The target was a putative transcriptional regulator from Caldisphaera, possibly a single domain of it: MSQDKCELTQNLWEKLAKKWTLAVVYNLGKSNGSGFNELKNNIGNISPSSLVERLTELESMGIIKREVIPNKPPRVLYKLTKKGEELYNILDQLVSWYLKNSEVIIGNKEIA

The starting binder was a nanobody of 112 residues: EVQLVESGGGLVQAGGSLRLSCVASGIIDSDGLMAWYRQPPGNERDWVATIVGGDTEYADSVKGRFTVSRDNAKNTLYLQMNSLEPEDTATYYCWDFDLRIWGQGTLVTVSS

This is the structural model for those sequences.
């Protein structure tokens, strides 16, 4: 049992701890969904190819979904699924923890 | 319902230039990601260039030689290829990530 949980936890880290993955989830939670270019710009410094990979992986994991809005032109929005919203809530707590502890972890670069 | 059709491929001598076009059959959201890929004979499909909004990204092998651009009024994506090398010989494909559609490809042959 502990070996099975350890192996499952390792899979979790391999999939979710990739650079940008959690940033994508977090930004989609904050924006209640977004288009590709909007998401790229909100994250900042992510390459288009990296964002393609992360969205594809998150979609395959059932964490995000792609919604095609039938306009002219059609609009595509990336949104969190219910599973993704649960993950977002966990990430929001992590962000809150980090912000409360930011001076200890990273230090203030420009203290007056 | 949207289709992508590439054109402009052909035979060209090394050092030459060629411009590929990808015409969409319908209006496409200019804030979505589009890309060029290529498949050399007997090899896998490789990423070449990406455009999303005003941002572009290039594979290292084509940086400085290729330029991707978009004419939204004509629903057309372009790939300007300069200083062509025999290693650029491939079938070139247009791709829209949001809509998950590919063109049929256009063959580029670069002779030495």
């Amino acid at each position: 049992m502990s070996q099975d949980k350890c192996e499952l936890t390792q899979n979790l880290w391999e999939k979710l701890a990739k650079k940008w993955t959690l940033a994508v989830v977090y930004n989609l939670g904050k924006s209640n969904g977004s288009g590709f270019n909007e998401l790229k710009n909100n994250i900042g410094n992510i390459s288009p190819s990296s964002l393609v990979e992360r969205l594809t992986e998150l979609e395959s994991m059932g964490i995000i979904k792609r919604e095609v809005i039938p306009n002219k032109p059609p609009r595509v929005l990336y949104k969190l699924t219910k599973k993704g919203e649960e993950l977002y809530n966990i990430l929001d707590q992590l962000v809150s923890w980090y912000l409360k502890n930011s001076e200890v972890i990273i230090g203030n670069k420009e203290i007056a | 319902e949207v289709q992508l059709v590439e054109s402009g491929g052909g035979l060209v001598q090394a050092g030459g230039s060629l411009r590929l076009s990808c015409v969409a059959s319908g209006i496409i959201d200019s804030d979505g990601l589009m890309a060029w890929y290529r498949q050399p004979p007997g090899n896998e499909r490789d990423w070449v260039a990406t455009i999303v909004g005003g941002d572009t990204e290039y594979a290292d092998s084509v940086k400085g030689r290729f330029t991707v651009s978009r004419d939204n009024a004509k629903n057309t994506l372009y790939l300007q290829m300069n200083s062509l090398e025999p290693e650029d010989t491939a079938t070139y494909y247009c791709w829209d990530f949001d809509l998950r559609i590919w063109g049929q490809g256009t063959l580029v042959t670069v002779s030495s």

Residues are numbered sequentially along each chain, not by an antibody scheme. Every structure and binding outcome described here was computed, not measured.

The site had a helical part, including target Phe36, Asn37, Lys40, Pro48, Ser49, Val52 and Leu55. Beside it lay strands carrying Arg66, Arg75, Val76 and Tyr78, and a loop with Pro73 and Pro74. The nanobody's CDR1 loop reached Pro73 and the helices, CDR2 lay against the helices, and CDR3 spanned helices and strands. Both chains had a valine at position 52.

Each step made one or two replacements in the baseline, the best design up to that point.

## Step 1: Val52Tyr and Phe97Leu

With Val52Tyr in the binder's CDR2 and Phe97Leu in CDR3, computed binding went down sharply. Binder Val52 had rested against target Phe36, Asn37, Lys40 and Pro48, and Phe97 against target Phe36, Val52, Leu55 and Tyr78. The variant could not be placed reliably. Tyrosine may have crowded one spot, or leucine underfilled the other. The starting design remained the baseline.

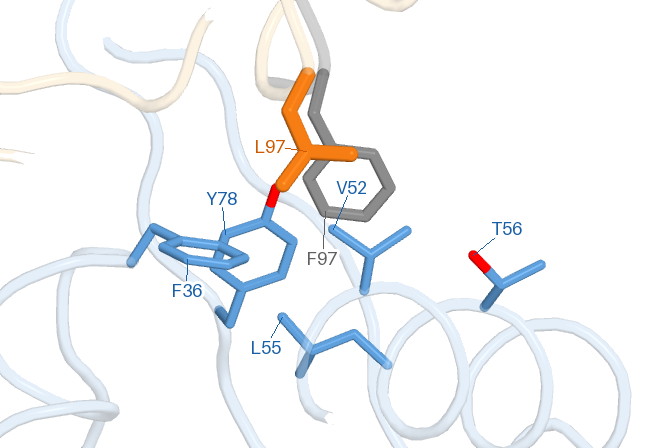
Phe97Leu, with the variant laid onto the earlier pose, shows the old side chain in gray, the new in orange, and target Phe36, Val52, Leu55, Thr56 and Tyr78 in blue. Throughout, dashed lines are the polar contacts of just the one model drawn; the discussion ignores those that don't recur across predictions.

## Step 2: Asp29Phe and Phe97Leu

Pairing Asp29Phe in CDR1 with Phe97Leu also sent computed binding far down. Asp29 had only grazed target Pro73, Pro74 and Arg75, and again no dependable pose emerged. The shared replacement made Phe97Leu the likelier cause, since leucine is hydrophobic but lacks a broad aromatic face. It was never tested alone, however.

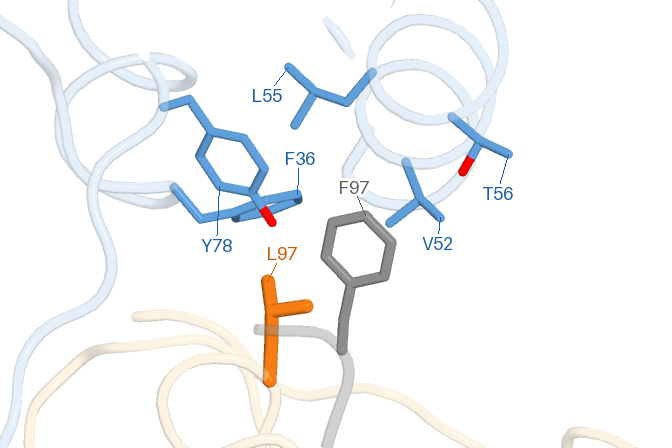
Phe97Leu is shown with target Phe36, Val52, Leu55, Thr56 and Tyr78.

## Step 3: Leu33Met and Phe97Ser

Leu33Met in CDR1 and Phe97Ser in CDR3 brought a large drop in computed binding. Leu33 had touched target Phe36, Pro48 and Val52, sharing a hydrophobic patch with Phe97. The variant's position was too uncertain to read contacts from. A small, polar serine would probably leave much of that patch uncovered, although the more flexible methionine may have contributed.

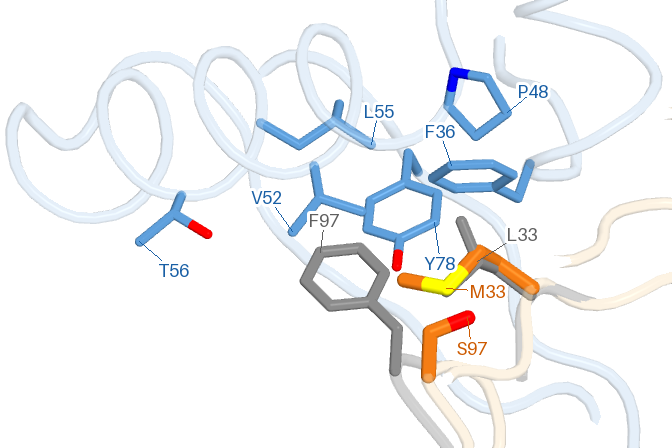
Leu33Met and Phe97Ser appear with target Phe36, Pro48, Val52, Leu55 and Tyr78.

## Step 4: Leu33Phe and Glu57Thr

Computed binding went down with Leu33Phe in CDR1 and Glu57Thr in CDR2. Phe33 kept the leucine's partners, target Phe36, Pro48 and Val52. Glu57 had lain against target Pro48 and hydrogen-bonded to both the backbone and side chain of Ser49, whereas Thr57 made no lasting contact. Threonine was probably too short, though a cost from the bulkier Phe33 could not be excluded.

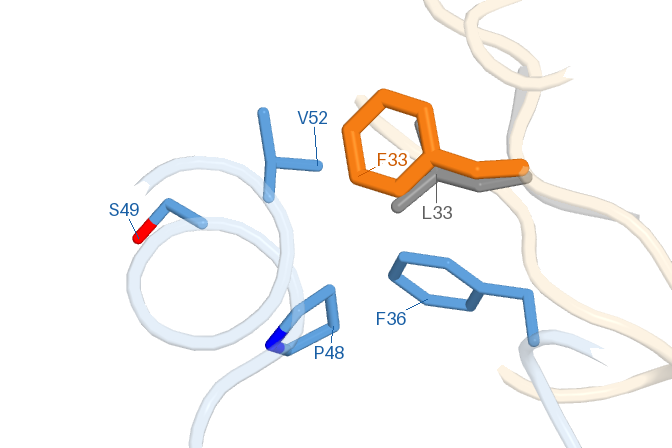
Leu33Phe is drawn beside target Phe36, Pro48, Ser49 and Val52.

## Step 5: Glu57Trp and Phe97Arg

After Glu57Trp in CDR2 and Phe97Arg in CDR3, computed binding went down steeply, and the complex had no trustworthy arrangement. Tryptophan lacks the carboxylate that had accepted hydrogen bonds from target Ser49, and arginine would bring a charge to the hydrophobic patch around target Phe36. Either could have been responsible.

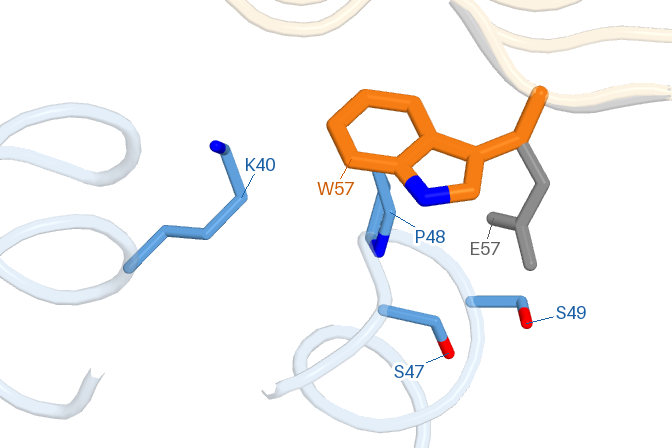
Glu57Trp, with the variant laid onto the earlier pose, is shown near target Lys40, Ser47, Pro48 and Ser49.

## Step 6: Ile27Ala

The single replacement Ile27Ala, in CDR1, made computed binding go up. Both isoleucine and alanine sat against target Pro73, so the contacts did not explain the gain. A methyl group was evidently enough here, and may have let the loop settle more easily. This design became the baseline.

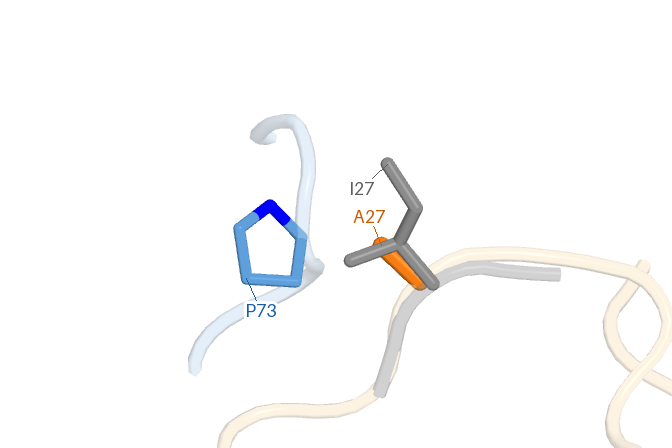
Ile27Ala is shown against target Pro73.

## Step 7: Ala27Trp and Asp31Met

Two CDR1 replacements, Ala27Trp and Asp31Met, took computed binding down. Trp27 spread from target Pro73 onto Pro74 and Arg75. Met31 touched target Asn37 but lost the backbone-to-backbone hydrogen bond that Asp31 made with it in the baseline. Over in CDR2, Glu57 lost both bonds to target Ser49. The added bulk may have shifted the binder, trading polar anchors for surface contact.

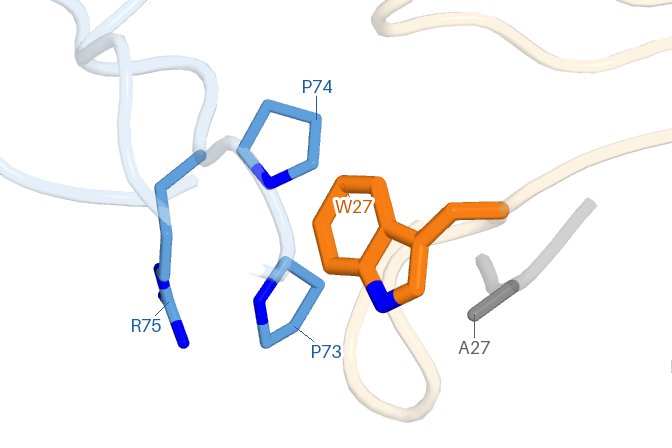
Ala27Trp appears with target Pro73, Pro74 and Arg75.

## Step 8: Asp98Tyr and Arg100Lys

Computed binding went far down when CDR3 received Asp98Tyr and Arg100Lys. Asp98 had touched target Val76 and hydrogen-bonded to Tyr78 and, through a backbone bond, to Arg66. Arg100 had formed a salt bridge with target Glu59 while lying against the like-charged Arg66. No reliable pose remained. Lysine preserved the charge, so the bulky tyrosine seemed the more disruptive change.

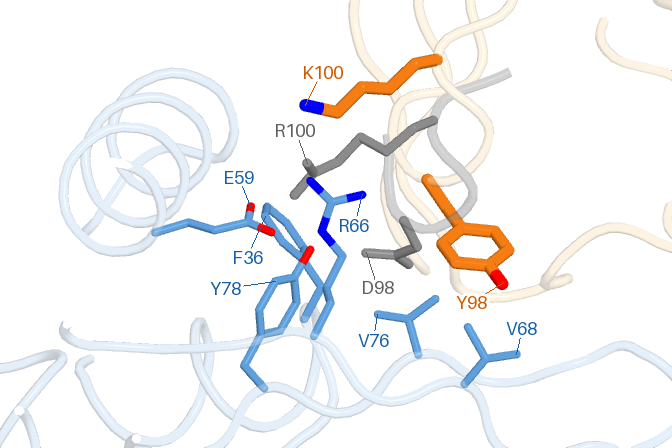
Asp98Tyr and Arg100Lys are drawn with target Glu59, Arg66, Val76 and Tyr78.

## Step 9: Val52Asn and Asp55Phe

The CDR2 pair Val52Asn and Asp55Phe drove computed binding down heavily. Binder Asn52 left the valine's place against target Phe36, Asn37, Lys40 and Pro48, and merely brushed target Val68. Phe55 gave up the aspartate's salt bridge to target Lys40 and found no stable partner. Glu57 also lost its bond to the target Ser49 backbone. Removing a hydrophobic contact and a charge pair together apparently dislodged the loop.

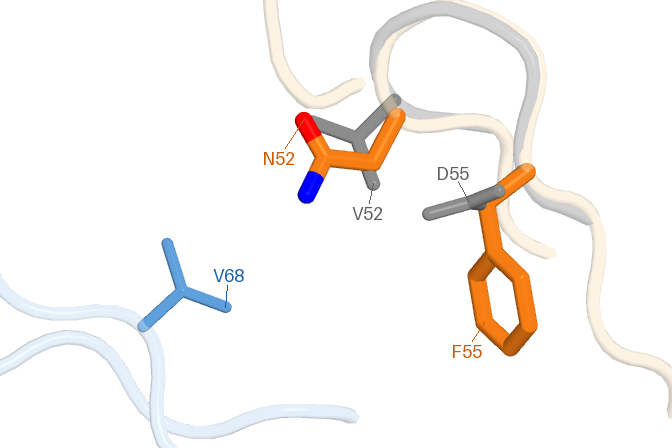
Val52Asn and Asp55Phe, with the old binder laid onto the new pose, are shown with target Val68.

## Step 10: Asp29Tyr and Glu57Asn

With Asp29Tyr in CDR1 and Glu57Asn in CDR2, computed binding went down. Where aspartate had scarcely reached, Tyr29 lay against target Pro73 and Arg75 and made a backbone-to-backbone hydrogen bond with Pro74. But the shorter, neutral Asn57 lost both bonds to target Ser49, and Leu33 came away from target Val52. As in step 7, gains at the proline loop seemed not to offset losses at the helices.

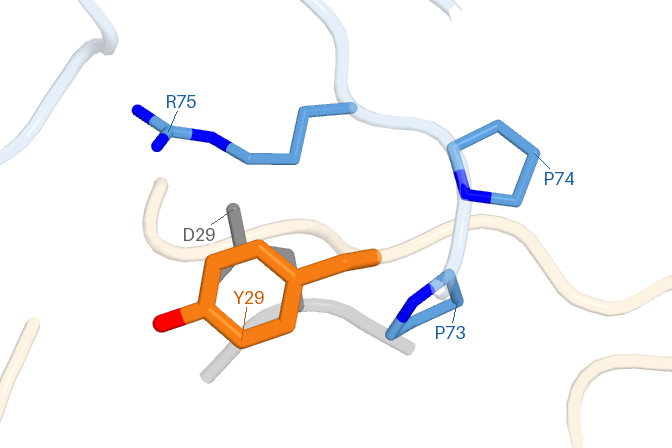
Asp29Tyr is shown beside target Pro73, Pro74 and Arg75.

## Step 11: Asp98Gln and Arg100Ala

Asp98Gln and Arg100Ala, both in CDR3, produced a steep fall in computed binding and no credible pose. Glutamine is longer than aspartate and uncharged, so it may have fitted poorly by target Arg66 and Tyr78. Alanine could not reach target Glu59 or cover Arg66 as arginine had. The two effects could not be separated.

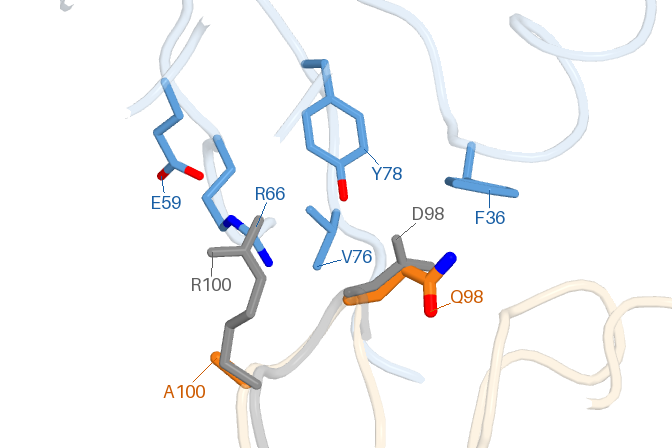
Asp98Gln and Arg100Ala appear with target Glu59, Arg66, Val76 and Tyr78.

## Step 12: Ala27Val and Arg100Ala

Combining Ala27Val in CDR1 with Arg100Ala in CDR3 sent computed binding down by a wide margin. Val27 still touched target Pro73. Ala100 lost the salt bridge to target Glu59 and hardly reached Arg66, although Phe97 gained packing and a backbone hydrogen bond there. Alanine may have been too small at 100, and valine may have undone the benefit of Ala27.

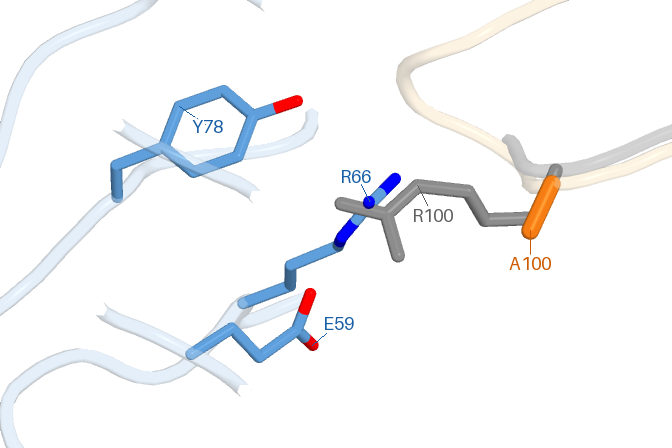
Arg100Ala is drawn with target Glu59, Arg66 and Tyr78.

## Step 13: Leu99His

On its own, Leu99His in CDR3 made computed binding go down. Leucine had only skimmed target Arg66, Pro74 and Val76. Histidine settled against Val76, but Glu57 lost its bond to the target Ser49 side chain. A polar ring may have suited this hydrophobic neighbor poorly, or nudged the binder out of alignment.

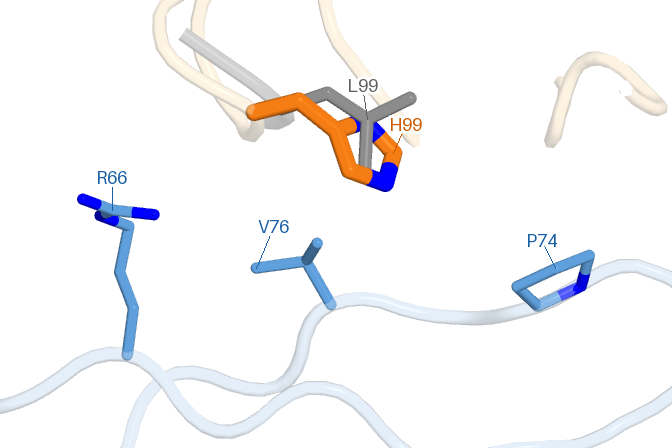
Leu99His is shown near target Arg66, Pro74 and Val76.

## Step 14: Asp55Glu and Arg100Gln

Computed binding went up with Asp55Glu in CDR2 and Arg100Gln in CDR3. Glu55 kept the salt bridge to target Lys40 and also reached Pro48. Gln100 gave up the bridge to target Glu59 but still lay along Arg66, now without a like charge. Phe97 gained a backbone hydrogen bond to Arg66, and Asp98 added packing against target Tyr78.

The Glu59 bridge was therefore dispensable, and its loss alone was unlikely to explain step 12. Both replacements entered the baseline.

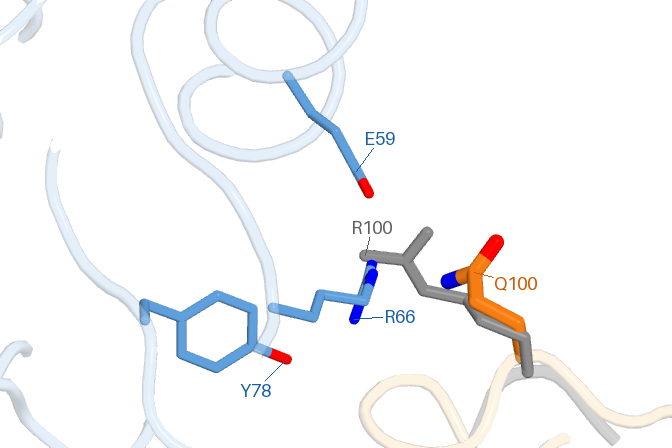
Arg100Gln appears with target Glu59, Arg66 and Tyr78.

## Step 15: Glu55Asp

Reverting the CDR2 replacement with Glu55Asp left computed binding about level. Aspartate kept the salt bridge to target Lys40 and lost only the contact with Pro48, so either acid served. This variant also isolated Arg100Gln as the main source of the previous gain, plausibly through relief of repulsion from target Arg66. The baseline retained Glu55.

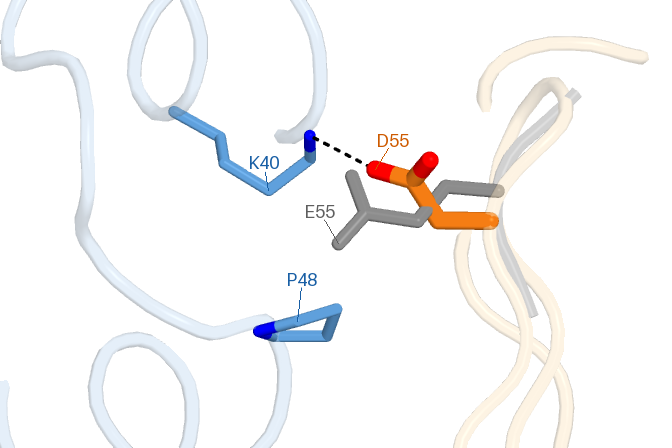
Glu55Asp is shown with target Lys40 and Pro48.

## Step 16: Asp98Ile

Asp98Ile in CDR3 was enough to send computed binding far down. Asp98 had nestled against target Val76 and Tyr78, with a hydrogen bond to Tyr78 and a backbone one to Arg66. With isoleucine, the binder had no well-defined placement. Tyrosine, glutamine and isoleucine had now all accompanied large losses here, suggesting that the position needed a short, acidic side chain.

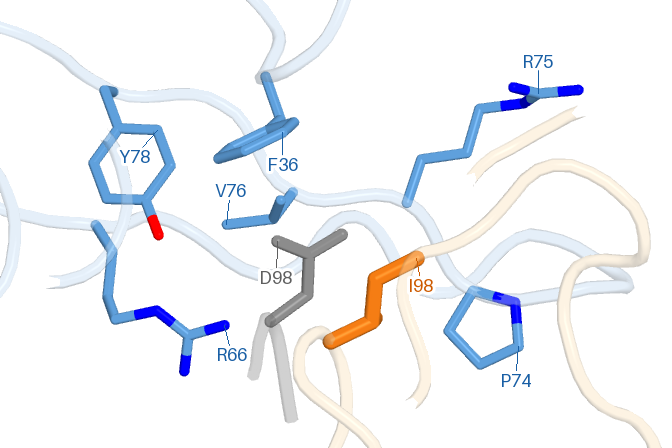
Asp98Ile is drawn among target Phe36, Arg66, Val76 and Tyr78.

## Step 17: Asp31Gln and Thr50Val

With Asp31Gln in CDR1 and Thr50Val in CDR2, computed binding went up. Gln31 kept the packing and backbone bond with target Asn37, and its longer amide side chain added another hydrogen bond to it. Val50, with a methyl in place of threonine's hydroxyl, closed onto target Pro48, which Thr50 had by then only grazed. Framework Trp47 gained contact with target Ser49, and Leu99 with target Val76. Either replacement could have supplied the gain, and both were kept.

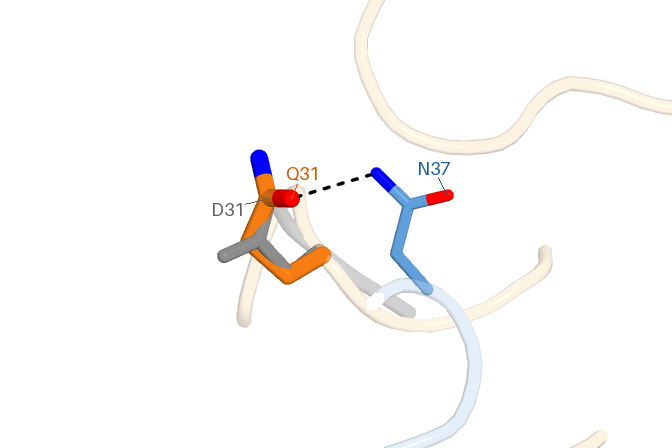
Asp31Gln is shown against target Asn37.

## The final design

The best design came from step 17 and carried Ile27Ala, Asp31Gln, Thr50Val, Asp55Glu and Arg100Gln. Its computed binding was far above that of the start, and its interface was predicted with confidence.

Its sequence was: EVQLVESGGGLVQAGGSLRLSCVASGAIDSQGLMAWYRQPPGNERDWVAVIVGGETEYADSVKGRFTVSRDNAKNTLYLQMNSLEPEDTATYYCWDFDLQIWGQGTLVTVSS

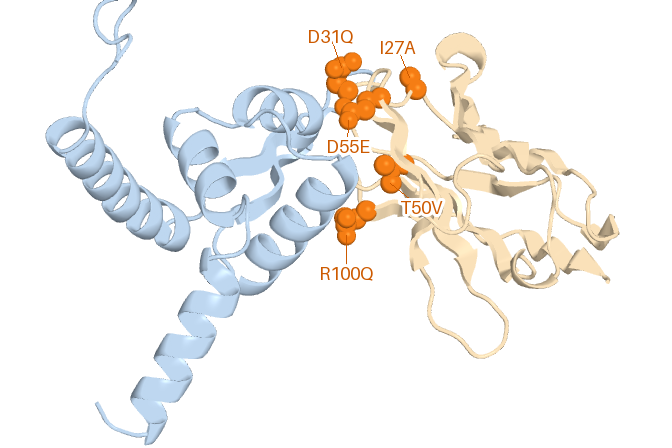
The whole final complex shows the target in pale blue, the binder in pale orange, and side chains that differ from the start as orange spheres.

## What the target wants from a binder

The predictions favored hydrophobic cover for target Phe36, Pro48, Val52 and Leu55, supplied by binder Leu33, Val50, Val52, Trp95 and Phe97. Every variant lacking the aromatic ring at 97, or the compact valine at binder position 52, lost heavily, though each carried a second replacement.

Around that core, they favored specific polar partners. The clearest was Asp98, beside target Arg66 and Tyr78. The others were Glu57 for target Ser49, either acid at 55 for target Lys40, and glutamine at 31 for target Asn37. Position 100 did best with neutral glutamine, long enough to lie along target Arg66. At the edge, alanine was preferred at 27 and leucine at 99.

The predictions argued against a positive charge beside target Arg66, against replacing Asp98, and against shortening Glu57. They also discouraged bulky CDR1 additions that gained contact around target Pro73 in designs that lost the hydrogen bonds to target Ser49.